Side-chain changes in a minibinder against acyl-CoA thioesterase I

The target, acyl-CoA thioesterase I from Pseudomonadota: MSRLRLLLFAMLLLAGCHDSARLALLPPGSPVLAFGDSITFGSGAAPGEDYPARLAAISGWQVHNAGIPGDTADAAQARIDAAIAQTRPALVIVEIGGNDFLRRRPEAAVKDDLRAIVRAIRQSGSQVVLVAVPRLSLIGAATGRLPDSAIYAELAKEERLPLVEGVLAAILSDPTLKADPIHPNAGGYRKLADGIAEQLRRSGLLNKP

The starting design, a 72-residue minibinder: SFRERFDRKFGPDDELLFFLFEEFRDLFEANKDDPEGYRELEREAKRILRPFVEERGHPFEDALEALEEFLR

This is the structural model for those sequences.
Amino acid sequence: MSRLRLLLFAMLLLAGCHDSARLALLPPGSPVLAFGDSITFGSGAAPGEDYPARLAAISGWQVHNAGIPGDTADAAQARIDAAIAQTRPALVIVEIGGNDFLRRRPEAAVKDDLRAIVRAIRQSGSQVVLVAVPRLSLIGAATGRLPDSAIYAELAKEERLPLVEGVLAAILSDPTLKADPIHPNAGGYRKLADGIAEQLRRSGLLNKP
Amino acid sequence: SFRERFDRKFGPDDELLFFLFEEFRDLFEANKDDPEGYRELEREAKRILRPFVEERGHPFEDALEALEEFLR
């Protein structure tokens, strides 16, 4: 193999490795899967006031709401392949962990389940965005001290994912944005959709209006 | 068991109140060797517990008594 052929091969590998086009713009009408628990489902608000419905209005995407109230990360792992097959999404938005924290599952186990979910999504050819979920603390919410679980930032760094950071935590720390101690109201879901859309714009997936 | 008595008093589906009890237990345990911190936590626990249980239709004194039992 000539030195020139080896150099051309090396340049092609570098170009392929630099290709962040996996975060390429999704046009209106693109299939998007909102994959999560009660906060994806929209518990605490009326139908159409959930974040997937609001994101659909913002983006023009076909956003499929795959929220299951009460779902844990391990239960969600068991259903991700079927959800992908049914919707064939260009993007999956993952919002899971609150019910795991309520049940006091070890955060490391939740992180492992989330990693498996992310890898299944990527193996299907879909892009993925992770929504950071605060550790459940009813005391922390009441005192305005509700940090995200560190597992989301850790996983997003390790898997090189876009992360919606701090948005849900801020909503769940504001009593005017909640229907109950753990669920947004309609205003809270609007802010959640806006925060997700902002991250999607920063990531290049969504155009500025 | 405590959980069975809890469920009878507050309802079988009040997982959030039980979680709040567990959260208080962890904080009291973490402060057991800090008498000033422990007293401050007692005041803060009552301040948080009262609106939480009253909004859910439970008498505060019943919830406080149950919390004290749980922490024993």

The target site comprises Leu102, Leu138, Ile139, Ala142 and Thr143 in helices, and Arg104, Ser137, Pro181 and Ile182 in loops. The binder faces it with helices 2 and 3. Throughout, residues numbered above 100 are the target's and the rest are the binder's. All structures and outcomes here are computed predictions, plausible but untested by experiment. Each round alters the best design so far, called the parent, and is judged against it.

Round 1. Problem: Asp14 lies in a binder loop and has no lasting contact with the target. What does glutamate in place of Asp14 do? Solution: The variant ranks better and becomes the parent. Glu14 carries the same charge on a longer side chain, but it too stays clear of the target, so the contacts do not explain the gain.

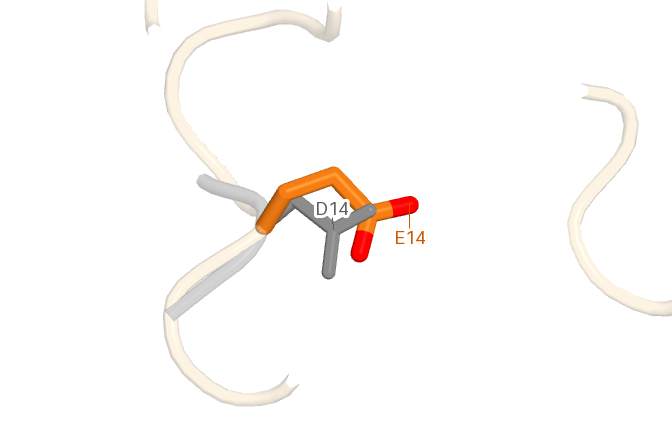
Glutamate (orange) in place of Asp14 (gray), with no target residue (blue in other close-ups) near enough to draw. In every panel, a dashed line is a polar contact in that particular model; the text goes by what most predictions agree on, which may be fewer bonds.

Round 2. Problem: Leu20 in helix 2 rests against the target's Leu138 and Ile139, while Arg56 in helix 3 grazes Pro181. What follows from isoleucine in place of Leu20 and methionine in place of Arg56? Solution: This is a far poorer predicted binder, and the parent stays. No reliable bound arrangement emerges. Isoleucine branches closer to the backbone than leucine and may fit the hydrophobic patch badly, but the methionine could also be responsible.

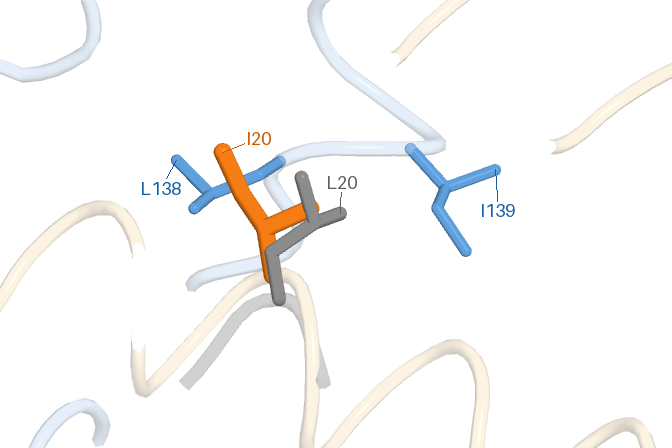
Isoleucine in place of Leu20, overlaid on the parent's pose, with target Leu138 and Ile139.

Round 3. Problem: Glu44 in helix 3 makes no consistent contact with the target. How does leucine in place of Glu44 fare? Solution: The modelled interaction gets stronger, and the change is kept. Leu44 just brushes the target's Ile139. A nonpolar side chain probably suits the edge of this hydrophobic patch better than a carboxylate does.

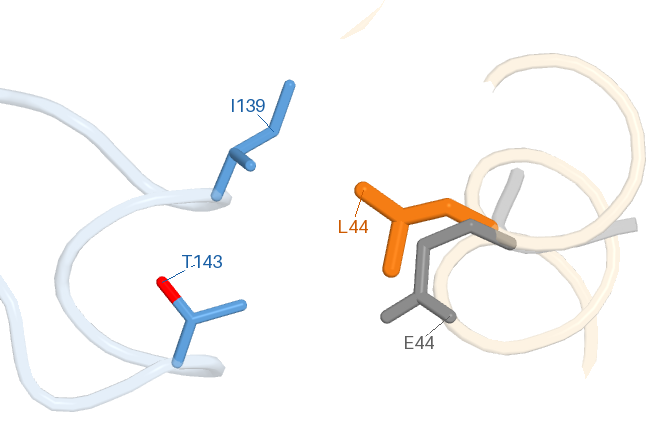
Leucine in place of Glu44, with target Ile139 and Thr143.

Round 4. Problem: Phe24 in helix 2 lies against the target's Ile139. What happens with glycine in place of Phe24? Solution: The design ranks far worse and is dropped. It cannot be placed on the target with confidence. Glycine removes the ring and makes a helix more flexible, so both the packing and the shape of helix 2 may suffer.

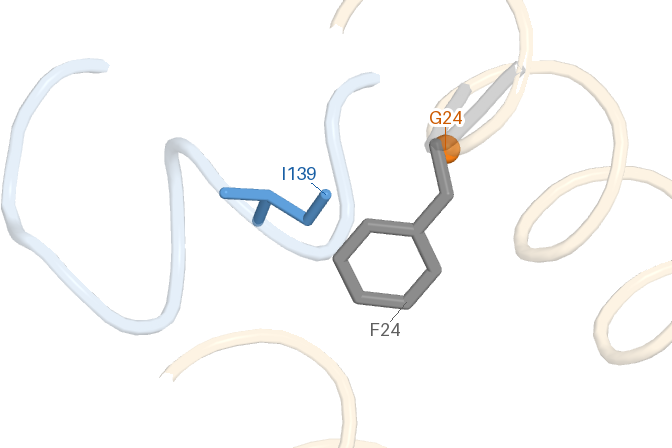
Glycine in place of Phe24, with target Ile139.

Round 5. Problem: Phe19 in helix 2 touches the target's Leu102, Arg104, Leu136 and Leu138, while Asn31 in the same helix has no regular partner there. What comes of tyrosine in place of both Phe19 and Asn31? Solution: The pair is predicted to weaken binding and is not kept. Tyr19 only skims Arg103 and Leu138, and Tyr31 finds no partner. The binder's Leu16 loses Leu102, Leu20 loses Ile139, and Glu23 gives up its hydrogen bond to Ser137 while gaining packing against Leu138. A hydroxyl may be unwelcome at position 19, though neither tyrosine is tested alone.

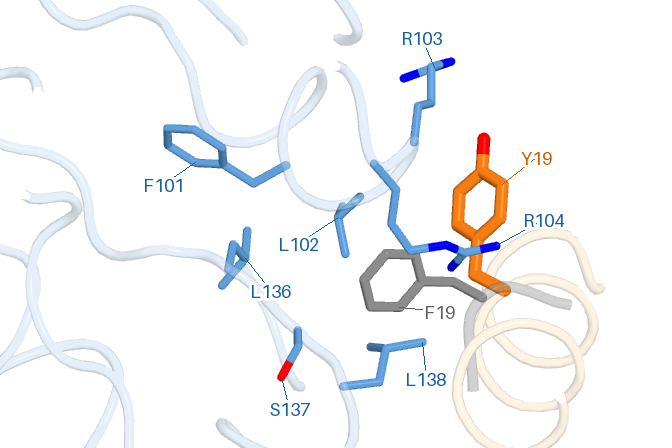
Tyrosine in place of Phe19, with target residues including Leu102, Arg103, Arg104 and Leu138.

Round 6. Problem: The parent's Phe19 still meets Leu102, Arg104, Leu136 and Leu138. What about leucine in place of Phe19? Solution: This is a better predicted binder and becomes the parent. Leu19 touches Leu102 and Leu138 only lightly, and Leu16, Leu20 and Glu23 shift their contacts just as in round 5. Those shifts therefore cannot explain the opposite outcomes. Perhaps a smaller aliphatic side chain is easier to accommodate here than either aromatic ring.

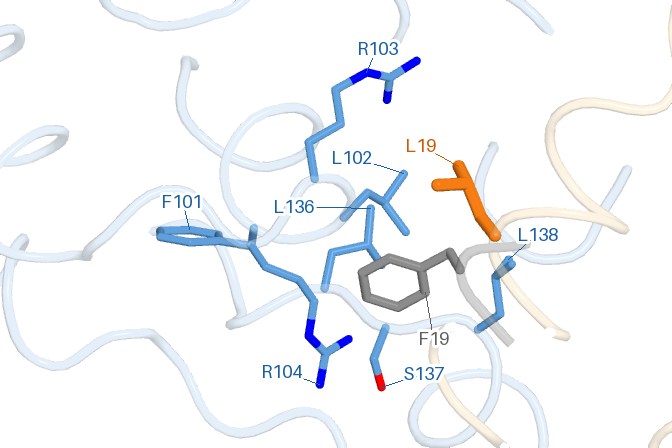
Leucine in place of Phe19, with target residues including Leu102, Arg104, Leu136 and Leu138.

Round 7. Problem: Glu68 in helix 4 sits outside the interface. What is the effect of arginine in place of Glu68? Solution: The ranking is essentially unchanged, and the parent keeps its glutamate. Arg68 does not engage the target either, which probably explains why reversing the charge matters so little.

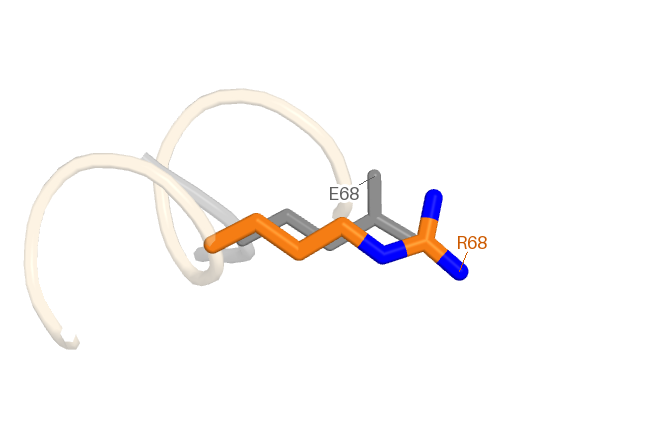
Arginine in place of Glu68, with no target residue near enough to draw.

Round 8. Problem: In helix 2, Leu16 contacts the target's Ile182 and Phe24 contacts Ile139. How does the design respond to phenylalanine in place of Leu16 and leucine in place of Phe24? Solution: The modelled interaction gets much weaker, so the parent stands. Phe16 retains Ile182 and adds His183, and Leu24 still reaches Ile139, so the contacts alone do not account for the drop. The ring may crowd position 16, or leucine may cover Ile139 less fully.

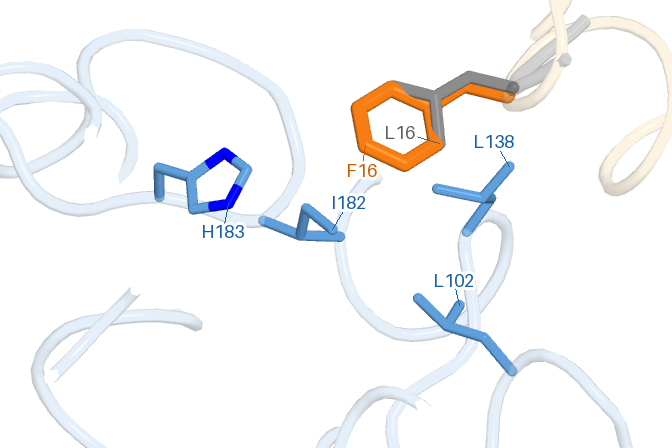
Phenylalanine in place of Leu16, with target Leu102, Leu138, Ile182 and His183.

Round 9. Problem: Leu16 leans on Ile182 in a target loop, and Phe52 in helix 3 leans on the adjacent Pro181. What results from glycine in place of Leu16 and valine in place of Phe52? Solution: The variant ranks far worse and is set aside. Its position on the target is uncertain. Both changes remove nonpolar bulk facing the same loop, which is a likely cause, although their shares cannot be separated.

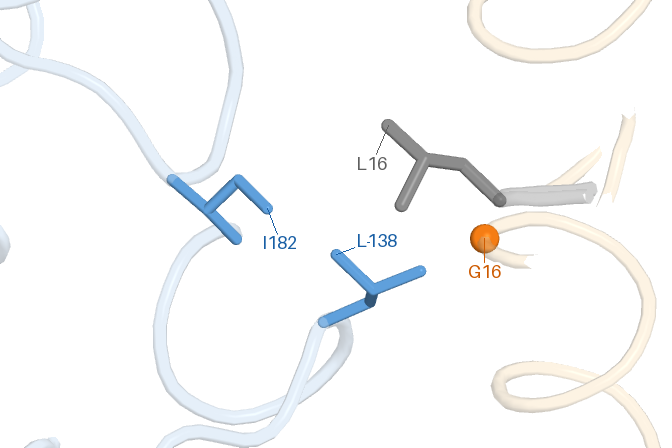
Glycine in place of Leu16, with target Leu138 and Ile182.

Round 10. Problem: Neither Glu40 nor Leu41 in helix 3 is in sustained contact with the target. What do arginine in place of Glu40 and alanine in place of Leu41 do? Solution: Together they are predicted to strengthen binding, and both are carried forward. The new residues also stay off the target, so direct contacts offer no explanation. An effect on the binder's overall charge or internal packing is possible.

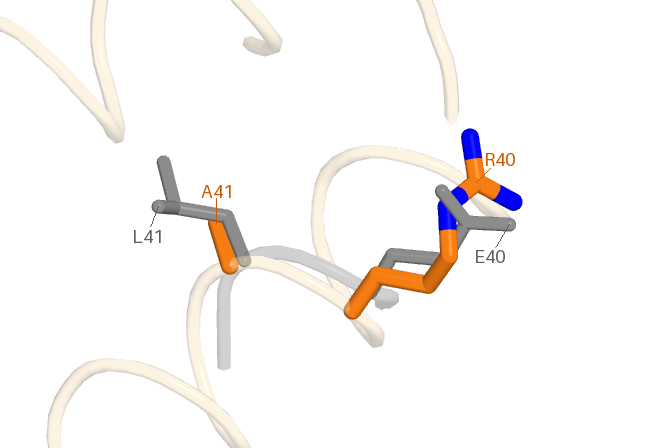
Arginine in place of Glu40 and alanine in place of Leu41, with no target residue near enough to draw.

Round 11. Problem: In helix 2 of the parent, Leu20 sits against the target's Leu138 and Asp26 forms a salt bridge with Arg104. What happens with tyrosine in place of Leu20 and alanine in place of Asp26? Solution: The result is a much poorer predicted binder, and neither change is kept. Tyr20 still meets Leu138, but Ala26 cannot pair with Arg104. The binder's Glu22 also loses its salt bridge to Arg104, and the like-charged Arg25 is no longer close to it. Losing the acidic pairing plausibly outweighs any relief from repulsion, though the bulkier tyrosine may contribute.

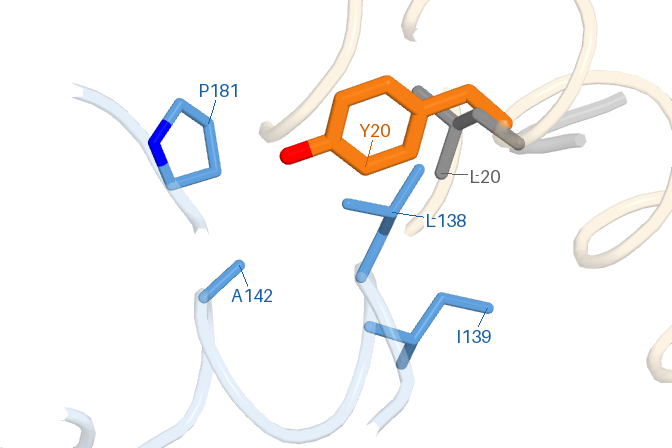
Tyrosine in place of Leu20, with target Leu138, Ile139, Ala142 and Pro181.

Round 12. Problem: Ile48 in helix 3 nestles against the target's Ile139 and Ala142. How does phenylalanine in place of Ile48 fare? Solution: It is predicted to weaken binding greatly, and isoleucine stays. The prediction settles on no dependable complex. Both residues are hydrophobic, so the likely trouble is a rigid ring too large for the space.

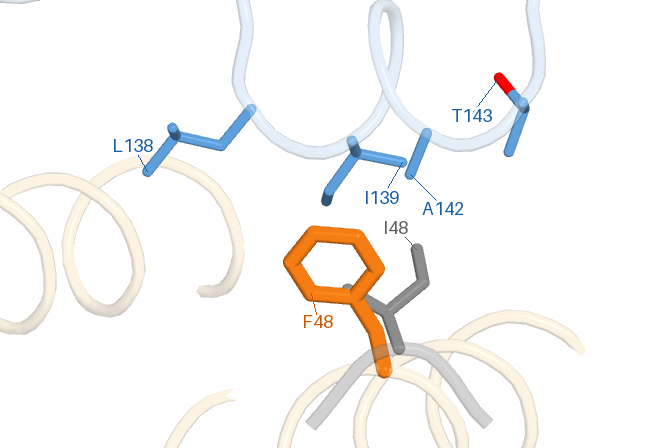
Phenylalanine in place of Ile48, with target Leu138, Ile139, Ala142 and Thr143.

Round 13. Problem: Glu23 in helix 2 lies along the target's Ser137, Leu138 and Ile139 and hydrogen-bonds to the backbone of the latter two, while Phe24 covers Ile139. What follows from serine in place of Glu23 and valine in place of Phe24? Solution: The design ranks far worse, leaving the parent in place. No trustworthy binding geometry is found. Serine is probably too short to reach that backbone, but round 4 suggests that losing the Phe24 ring could be costly by itself.

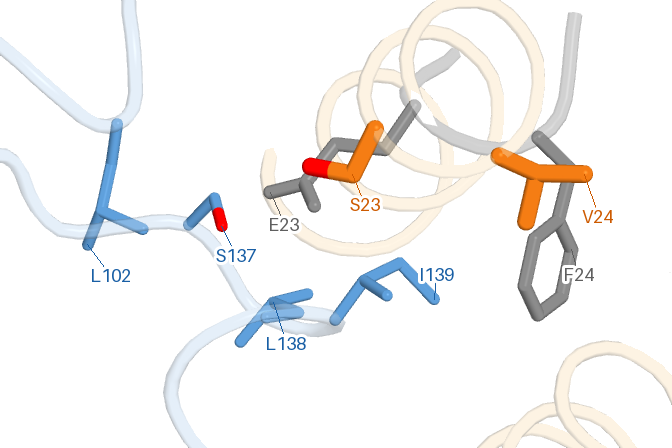
Serine in place of Glu23 and valine in place of Phe24, with target Leu102, Ser137, Leu138 and Ile139.

Round 14. Problem: Leu20 meets the target's Leu138, and Phe52 meets Pro181. What is the effect of proline in place of Leu20 and histidine in place of Phe52? Solution: The modelled interaction gets far weaker, and the pair is discarded. The complex is too uncertain for contacts to be read. Proline lacks the backbone amide hydrogen a helix relies on and may distort helix 2, while histidine offers Pro181 a more polar ring. Either could do the damage.

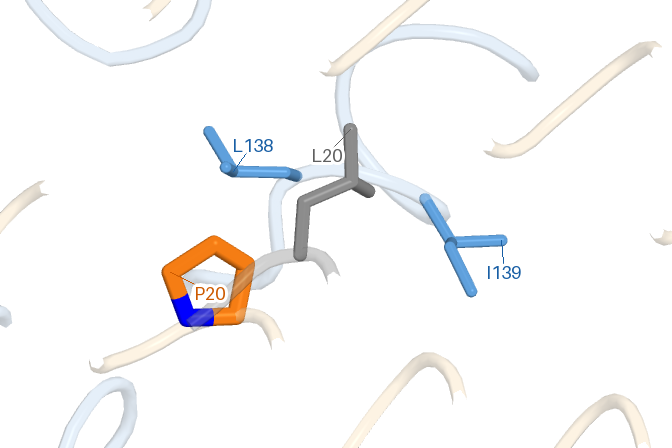
Proline in place of Leu20, with target Leu138 and Ile139.

Round 15. Problem: In helix 3, Glu42 has no stable target contact, while Ile48 touches Ile139 and Ala142. What comes of leucine in place of Glu42 and alanine in place of Ile48? Solution: This is a far poorer predicted binder, and the parent is retained. It adopts no convincing position on the target. Alanine probably leaves a gap beside Ile139 and Ala142, although an effect of Leu42 cannot be excluded.

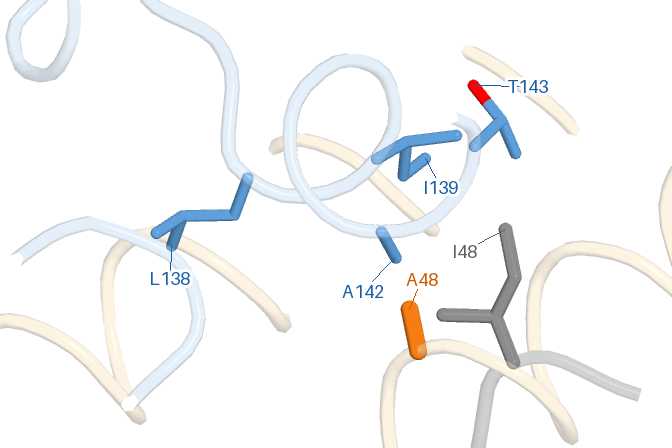
Alanine in place of Ile48, with target Leu138, Ile139, Ala142 and Thr143.

The best design overall is the one from round 10: SFRERFDRKFGPDEELLFLLFEEFRDLFEANKDDPEGYRRAERLAKRILRPFVEERGHPFEDALEALEEFLR

It carries Glu14, Leu19, Arg40, Ala41 and Leu44, ranks far better than the starting design, and has a confidently predicted interface.

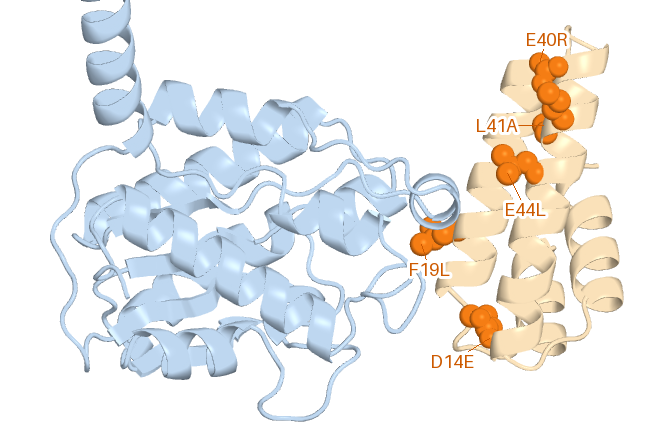
The final complex, with the target pale blue, the binder pale orange and the side chains that differ from the start as orange spheres.

For this target, the predictions favor a closely fitted hydrophobic face: binder Leu20 against Leu138, Phe24 and Leu27 against Ile139, and Ile48 against Ile139 and Ala142, with Leu16 and Phe52 meeting the loop residues Ile182 and Pro181. The favored design also has acidic side chains at position 23, to hydrogen-bond to the backbone of Leu138 and Ile139, and at 22 and 26, to pair with Arg104. Single changes support Phe24 and Ile48 directly, whereas the case for the others rests on paired changes or on contacts alone.

At the margins, the predictions prefer leucine to an aromatic ring at 19 and to glutamate at 44, and positions off the interface can matter too. They argue against glycine or proline on the binding face of helix 2, against a large ring at 48, and against combinations that shrink the central hydrophobic side chains or remove the acidic contacts.